The target is a transcriptional regulator of the BlaI/MecI/CopY family, from a member of the Planctomycetota; the sequence may be one domain of the protein. Regulators of this family typically bind DNA through a winged-helix fold.

Target sequence: MADQLPTERELELLKVLWGRGEATVRDVCAEMNEAGASLAYTTVLTLLQIMEEKGLVTHRQVGRAYVYAATRERDRTFRQLARGFLGRVFDGSLEEYVRGVLDAQPISVAQLDRLAEMVDAKRREAQRQDTEPPQHPRGG

The binder is a minibinder of 80 residues, and it begins as follows.

Starting binder sequence: GPELRRRFFRAAIALAERLKNPEAAELARRLLENGDDDSFEGFEAVMNRINGGDFADADFETEEDLELLARDLEEILREQ

A model of the two together, with the target as the first chain:
């Protein structure tokens, strides 16, 4: 019942499941191998069983086949990974994380403008919180 | 060979314990202890018990097949 983060290989399998909605072990295997992985059927089945024990996937039986699906949405999983990465690598320092990302690759002016708008919106939100009385709302 | 057989069953025990599957762990321990069987039936029986279904695709006809599976199981466990 504790939510656990996927490993890198488990994330690859989740991407297949998110893209298809659900898949058999054989379908997952085929898509992974088309993408360049070289994974045996037994390896994929074992990974999916570990992932189910971790709460990342669930299955149902359709005839003789098990069909697997992810238990969580892609965006929620990515937010959890980002939060964990921020805490583990950057000790919760958002500034160091953002600096690392900005320095890691070229960024266009248009992308910087969109990021600046996102930052400004968060700044305005934080300023509203700072100006509210911390104790209680006014009753009148 | 005997070293590869032991490597496989040790990995299978660890995997069965990770998956909270005591029947598979006990089977793998028993086969590890009785270690002179040249057939691949023991390997398949353990993996079928771990995987919980009928899967005929994991046919272990060579020591190379067994070595690849043992490596894969070890890597999966290490990544956890």
């Amino acid at each position: 019942m504790a939510d656990q983060l996927p490993t890198e290989r488990e994330l690859e399998l989740l991407k297949v499941l998110w893209g298809r909605g659900e898949a058999t072990v054989r379908d997952v295997c085929a898509e992974m191998n088309e993408a360049g992985a070289s994974l045996a059927y037994t390896t994929v089945l074992t990974l999916l069983q570990i992932m189910e024990e971790k709460g990342l996937v669930t299955h149902r039986q359709v005839g003789r086949a098990y069909v697997y699906a992810a238990t969580r949405e892609r965006d929620r999983t990515f937010r959890q990974l980002a939060r964990g990465f921020l805490g583990r690598v950057f000790d919760g320092s958002l500034e160091e994380y953002v600096r690392g990302v900005l320095d890691a690759q070229p960024i266009s002016v248009a992308q910087l403008d969109r990021l600046a708008e996102m930052v400004d919106a968060k700044r305005r939100e934080a300023q509203r919180q700072d100006t509210e009385p911390p104790q209680h709302p006014r009753g009148g | 060979g005997p070293e590869l057989r032991r490597r496989f069953f040790r990995a299978a025990i660890a995997l069965a314990e990770r998956l909270k599957n005591p029947e598979a762990a006990e089977l793998a321990r028993r086969l590890l202890e009785n270690g002179d069987d040249d057939s691949f039936e023991g390997f398949e029986a353990v993996m079928n018990r771990i995987n919980g279904g009928d899967f005929a695709d994991a046919d272990f006809e060579t020591e190379e097949d067994l070595e690849l599976l043992a490596r894969d199981l070890e890597e999966i466990l290490r990544e956890q």

The site centers on the target's helical stretch from Y41 to K54. Threonines T42, T43 and T46 lie close to the greasy residues L45, L47 and I50, while Q49, E53 and K54 add polarity and charge. Target residues T7 and E10 lie at one edge, Y66 at another.

In the starting model, binder residues L15 and L19 on helix 1, L69 and I76 on helix 5, and F55 in a loop supply greasy contacts. Binder R18 and K20 pair with target E53, and binder D72 and Q80 make hydrogen bonds. All structures here are modeled, and every effect on binding is a computed estimate that no experiment has tested.

Each step edits the incumbent, the best design so far. An edit is carried forward only if the incumbent changes.

## Step 1: I76Q

Binder I76, on helix 5, rests against target L47. The edit replaces its greasy side chain with a polar amide of similar reach. Can glutamine do the same job here?

Result: The edit is predicted to impair binding severely, and the incumbent stays. The model finds no trustworthy placement, so no new contacts can be read. A likely reason is that an amide is a poor partner for a leucine.

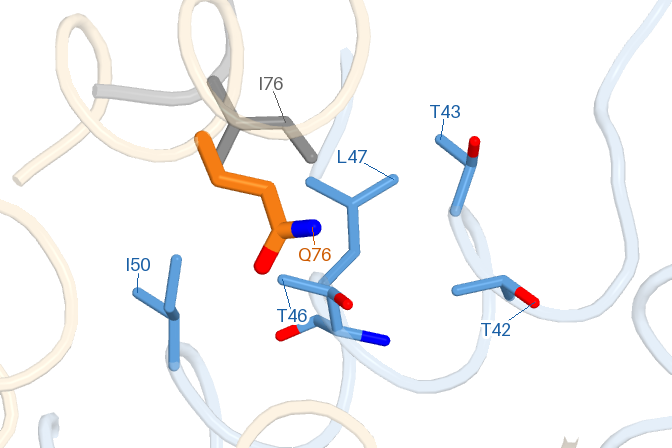
Close-up of I76Q, old side chain gray, new one orange and target residues blue (T42, T43, T46, L47 and I50), with the variant laid onto the earlier design's pose. These views use one predicted model apiece and draw its polar contacts as dashes; the discussion ignores those that don't recur across predictions.

## Step 2: A58Y

Binder A58, on helix 4, makes only slight contact with target T42. The edit puts a large aromatic ring in place of a single methyl group. Is there room for it, and use for it?

Result: Binding is expected to be hurt badly; the incumbent stays. The binder's pose is no longer reliable. Tyrosine's bulk may be too much for a position where alanine sits close to the target.

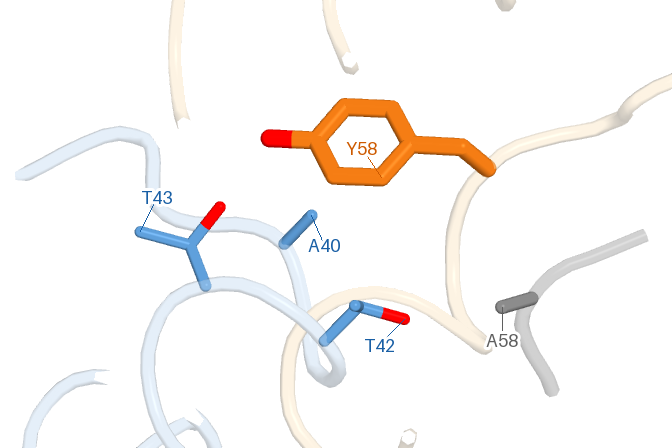
Close-up of A58Y, with target residues A40, T42 and T43, the variant laid onto the earlier design's pose.

## Step 3: Q80R

Binder Q80, in the loop at the chain's end, hydrogen-bonds to target E10 and K54. The edit adds a positive charge, with an acid and a base both nearby. Which neighbor matters more?

Result: The edit is predicted to impair binding, though less drastically than the two before it. The incumbent stays. No dependable pose emerges to show what R80 touches; repulsion from target K54 may outweigh attraction to E10.

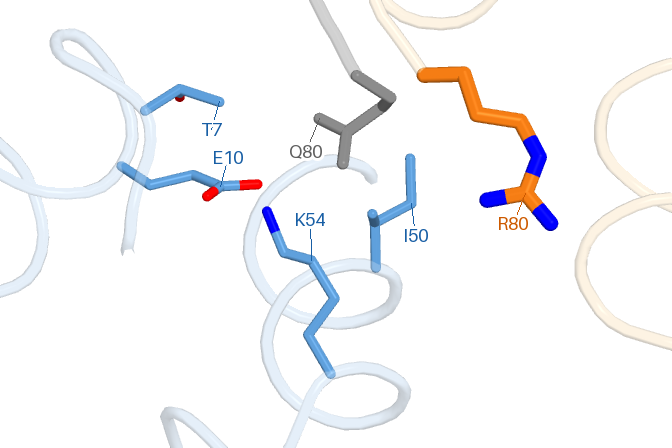
Close-up of Q80R, with target residues T7, E10, I50 and K54.

## Step 4: N51Q + E79W

Binder N51, on helix 3, lies against target L45 and Q49, and its backbone hydrogen-bonds to Q49. Binder E79, on helix 5, lightly meets target T7 and R9. One edit lengthens an amide; the other swaps an acid for a large aromatic ring. What does the pair do?

Result: Together they are expected to hurt binding badly, and the incumbent stays. The model cannot place the binder with confidence. The longer amide may fit poorly against L45 and Q49, but the pair cannot show which edit is responsible.

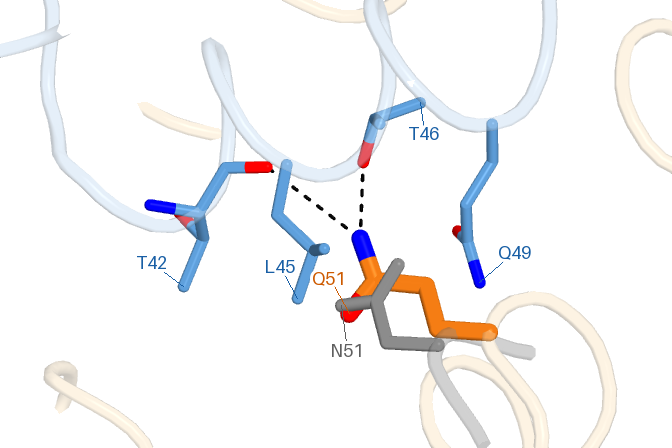
Close-up of N51Q, with target residues T42, L45, T46 and Q49.

## Step 5: L19I

Binder L19, on helix 1, sits against target Q49 and I50. The edit keeps the size and greasiness but moves the branch closer to the backbone. Does that shift matter?

Result: Binding is predicted to stay about level, so the incumbent stays. I19 keeps Q49 and I50 and also reaches target E53, as does binder K20, while N51 loses its side-chain contact with Q49. The similar size and greasiness of the two side chains probably explain the small effect.

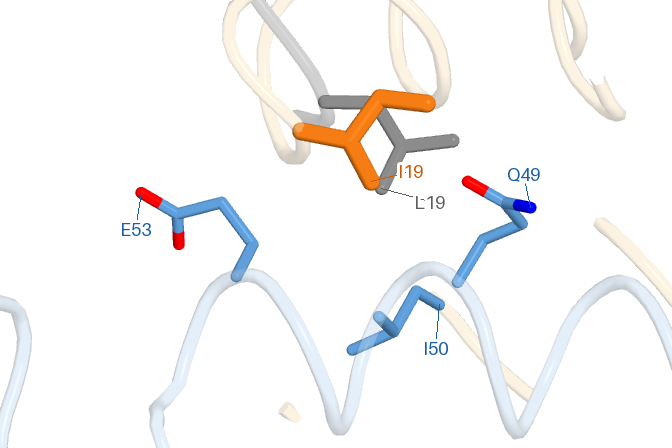
Close-up of L19I, with target residues Q49, I50 and E53.

## Step 6: R18F

Binder R18, on helix 1, forms a salt bridge with target E53. The edit gives up the charge for an aromatic ring. Is the salt bridge indispensable?

Result: No clear change is predicted, and the incumbent stays. F18 settles against target I50 instead. Greasy contact may roughly repay the lost charge pairing, especially as binder K20 also pairs with E53 in the incumbent.

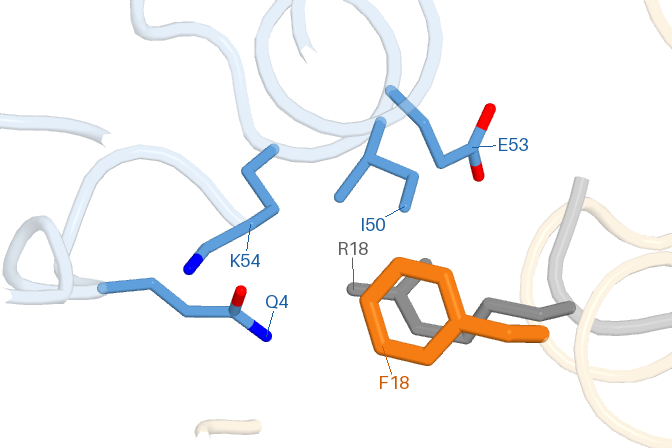
Close-up of R18F, with target residues Q4, I50, E53 and K54.

## Step 7: D57N

Binder D57, on helix 4, touches target Y41. The edit removes its negative charge while barely altering its size. Does the charge earn its place?

Result: The edit is expected neither to help nor to hurt noticeably; the incumbent stays. N57 has no steady contact with the target, but binder D54 now hydrogen-bonds to Y41. That replacement contact may offset the loss.

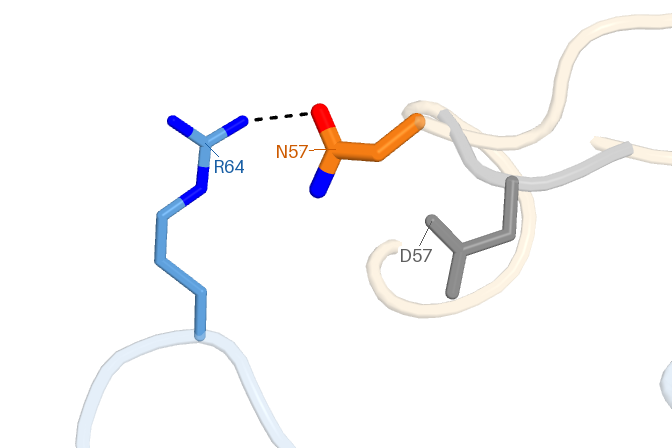
Close-up of D57N, with target residue R64, the old binder laid onto the new pose.

## Step 8: D72H

Binder D72, on helix 5, touches target T43 and hydrogen-bonds to it. The edit exchanges a short acid for a bulkier ring that can still form hydrogen bonds. Will T43 accept it?

Result: Binding is predicted to be impaired severely, leaving the incumbent in place. The modeled pose cannot be trusted, so H72 has no contacts to report. The ring's bulk may be the problem.

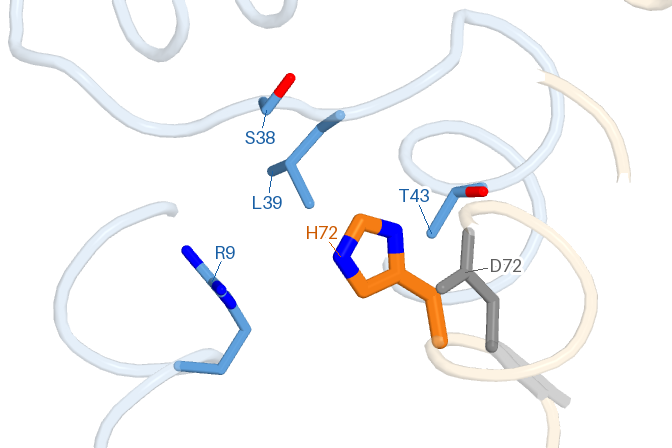
Close-up of D72H, with target residues R9, S38, L39 and T43.

## Step 9: L73A

Binder L73, on helix 5, has only a light contact with target T46. The edit trims it to a methyl group. Can so modest a contact be spared?

Result: The edit is expected to hurt binding, and the incumbent stays. A73 has no steady contact with the target, and the damage spreads: binder L15 loses target I50, and N51 loses its side-chain contact with Q49. The smaller side chain probably leaves greasy surface unfilled.

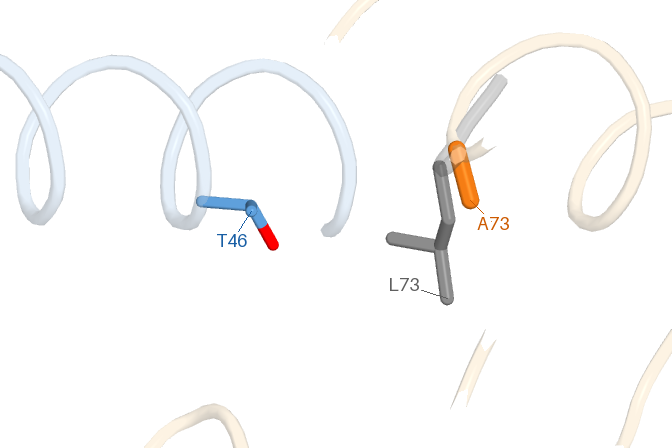
Close-up of L73A, with target residue T46.

## Step 10: L15M + N51R

Binder L15, on helix 1, rests on target T46 and I50. Binder N51, on helix 3, meets L45 and Q49, with a backbone hydrogen bond to Q49. One edit brings a longer, more flexible greasy chain, the other a long positive one. Do they suit these spots?

Result: The pair is predicted to impair binding severely; the incumbent stays. Neither new side chain can be placed reliably. Arginine's size and charge may suit the contact with L45 poorly, but the two effects cannot be separated.

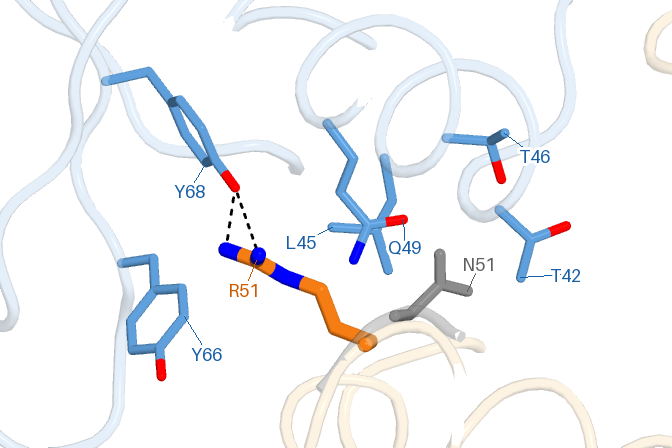
Close-up of N51R, with target residues T42, L45, T46, Q49, Y66 and Y68.

## Step 11: D72A + E79D

Binder D72 again offers its contact and hydrogen bond to target T43, and E79 its light touch on T7 and R9. One edit strips D72 to a methyl group; the other shortens E79 but keeps its charge. How much rests on these two side chains?

Result: Together the edits are expected to hurt binding badly, so the incumbent stays. The predicted complex loses its definition. Alanine's side chain cannot hydrogen-bond to T43, which may contribute, though E79D changed too.

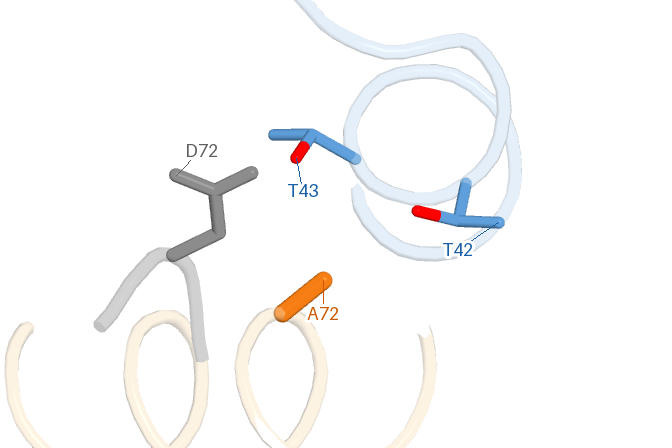
Close-up of D72A, with target residues T42 and T43.

## Step 12: R18E + E79K

Binder R18 pairs with target E53, and E79 lies near T7 and R9. Both edits reverse a charge. Does the site tolerate that?

Result: Binding is predicted to suffer severely, and the incumbent stays. No pose can be relied on. E18 would place an acid near the acid E53, and that repulsion is a plausible cause, but E79K may share the blame.

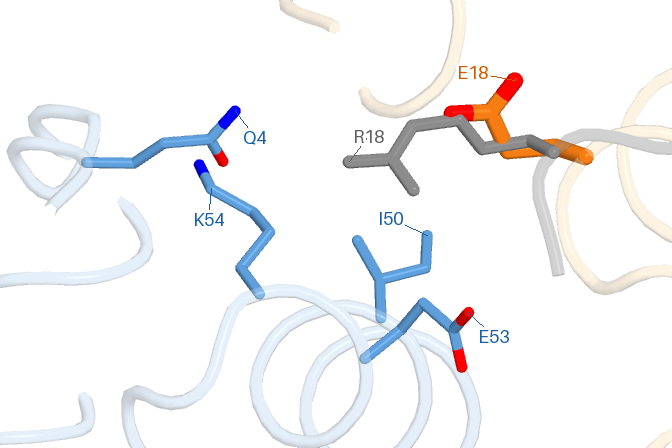
Close-up of R18E, with target residues Q4, I50, E53 and K54.

## Step 13: L15I

Binder L15, on helix 1, lies against target T46 and I50. The edit moves the side chain's branch nearer the backbone, the same exchange tried at position 19. Does it behave the same way here?

Result: The edit is predicted to improve binding greatly. L15I is carried forward, and the new incumbent is the starting design with I15. The new side chain keeps T46 but not I50, while binder M47 gains target T42. These contacts alone do not explain so large a gain.

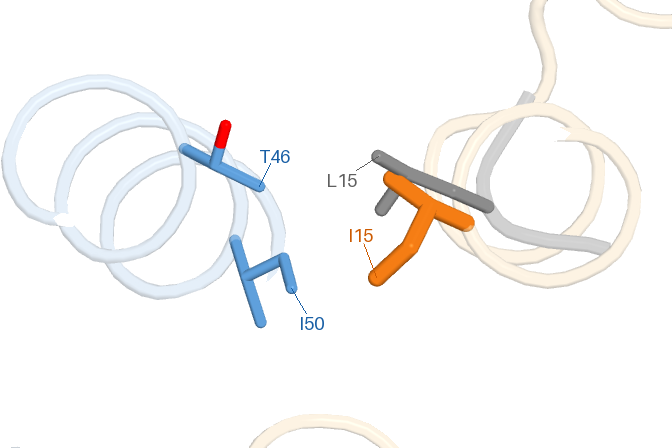
Close-up of L15I, with target residues T46 and I50.

## Step 14: E79G

In the new incumbent, binder E79, on helix 5, rests against target T7. The edit removes the side chain altogether. Is it needed?

Result: Binding is expected to hold about steady, and the incumbent stays. G79 keeps only a faint contact with T7. The lost side chain probably contributed little.

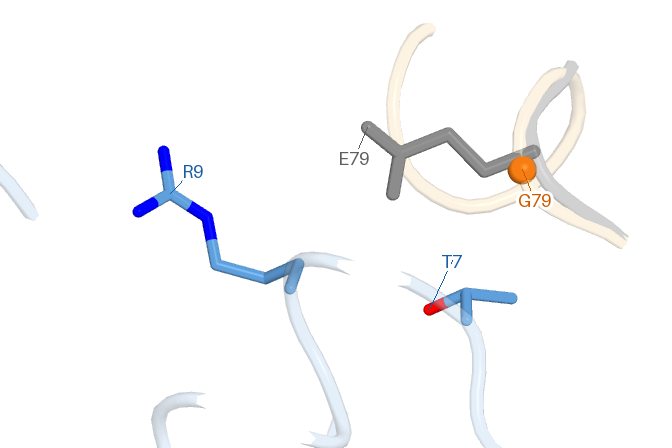
Close-up of E79G, with target residues T7 and R9.

## Step 15: E79H

The same position, with the same contact to target T7, now receives a ring in place of the acid. Does a different side chain find more to do?

Result: Again little change is predicted, and the incumbent stays. H79 still touches T7, while binder F55 loses target Y66 and Q80 loses its hydrogen bond to K54. The position appears tolerant of changes in charge and shape.

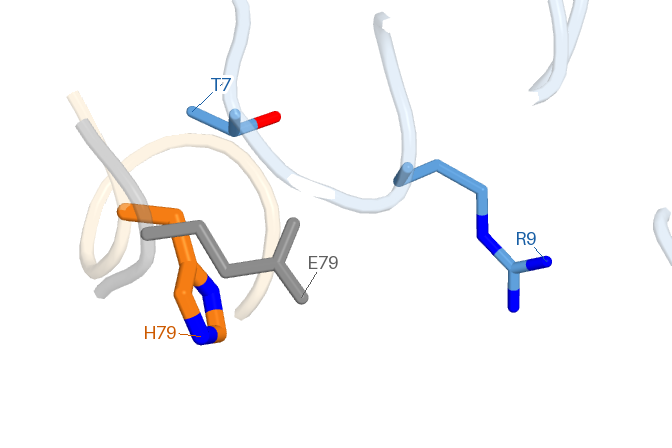
Close-up of E79H, with target residues T7 and R9.

## Step 16: A56D + D72Q

Binder A56, in a loop, has slight contact with target Y41 and T42. Binder D72 hydrogen-bonds to T43. One edit adds an acid; the other swaps an acid for a longer, neutral amide. What does the combination bring?

Result: The pair is predicted to improve binding, and both edits are carried forward alongside L15I. D56 forms a salt bridge with target R26 and touches Y41. The Q72 side chain keeps its hydrogen bond to T43, adds others to the backbone of S38 and A40, and meets L39. Binder D54 also gains a hydrogen bond to Y41, while the F55 contact with Y66 and the Q80 bond to K54 are lost. The new polar contacts plausibly help, but the credit cannot be divided.

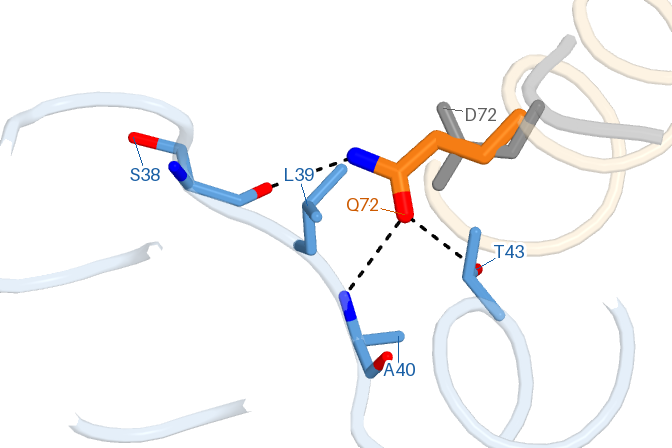
Close-up of D72Q, with target residues S38, L39, A40 and T43.

## Step 17: D54M + L69S

Binder D54, in a loop, hydrogen-bonds to target Y41 and lies against Y41 and Y66. Binder L69, on helix 5, rests on T42. One edit turns polar to greasy, the other greasy to polar. Does the trade balance?

Result: The pair is expected to hurt binding; the incumbent stays. M54 meets target Q61, R64 and Y66, and S69 hydrogen-bonds to T42. Binder F55, D57 and F60 gain contacts with Y41, R26 and T42 respectively, but D59 loses its hydrogen bonds to Y41 and T42. Those lost bonds may outweigh the gains, with neither edit singled out.

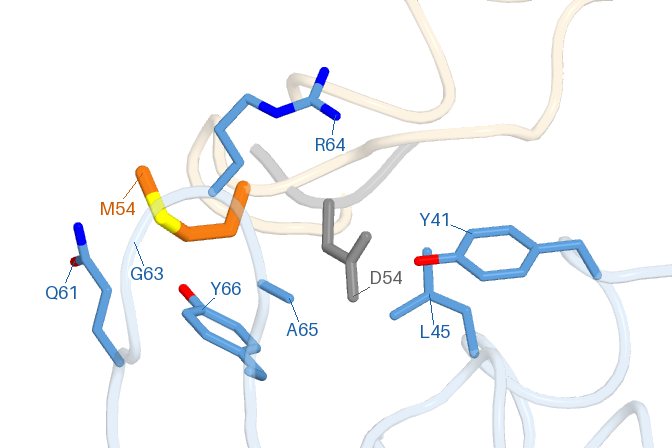
Close-up of D54M, with target residues Y41, L45, Q61, G63, R64, A65 and Y66.

## Step 18: E44M

Binder E44, on helix 3, has no steady contact with the target. The edit replaces its charge with a greasy chain. Can it matter from there?

Result: No meaningful change is predicted, and the incumbent stays. M44 does not make steady contact with the target either, which fits the flat outcome.

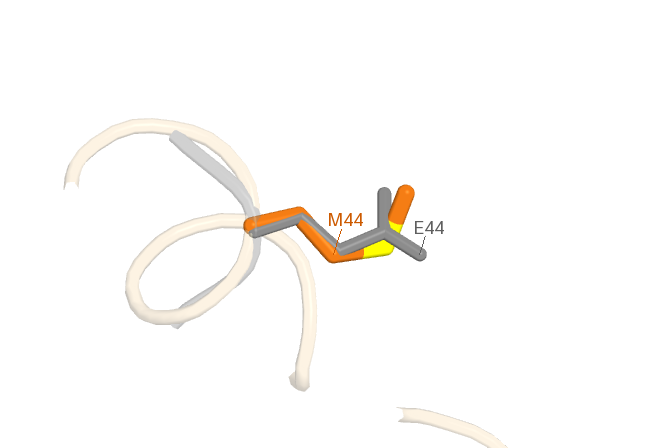
Close-up of E44M, with no target residue close enough to be drawn.

## The best design

The overall best is the incumbent from step 16, the starting design with L15I + A56D + D72Q. It is predicted to bind far better than the start, and its modeled interface is confident.

Final binder sequence: GPELRRRFFRAAIAIAERLKNPEAAELARRLLENGDDDSFEGFEAVMNRINGGDFDDADFETEEDLELLARQLEEILREQ

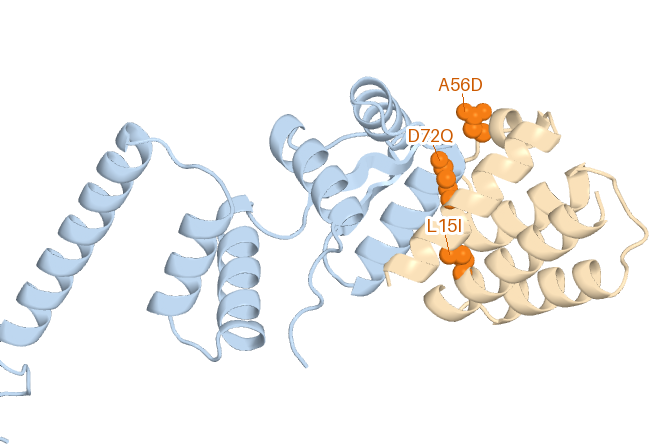
The whole final complex, target pale blue and binder pale orange, with the side chains that differ from the start as orange spheres.

## What this target wants from a binder

The predictions favor a greasy core facing the target's threonines, L47 and I50. Binder positions 73 and 76 want to stay greasy and large enough to fill the space: L73A and I76Q each hurt on their own. Position 15 favors isoleucine over leucine, while position 19 accepts either. Position 58 should stay small, given the result for tyrosine.

Around that core, the predictions favor well-matched polar groups. At position 72, glutamine can reach T43 and the backbone of S38 and A40, whereas histidine fails alone and alanine fails alongside E79D. An acid at position 56 can pair with target R26, though its benefit was seen only together with D72Q. Asparagine at 51 looks worth keeping, since both replacements failed, but each came with a second edit. The same caution covers D54 and L69, which were changed together.

Charge needs care near target E53 and K54. Position 18 tolerates arginine or phenylalanine, while glutamate there, tested with E79K, is best avoided. Arginine at 80 is also disfavored. Positions 44, 57 and 79 accepted at least one change with little predicted effect, so they are safer places to vary than the core.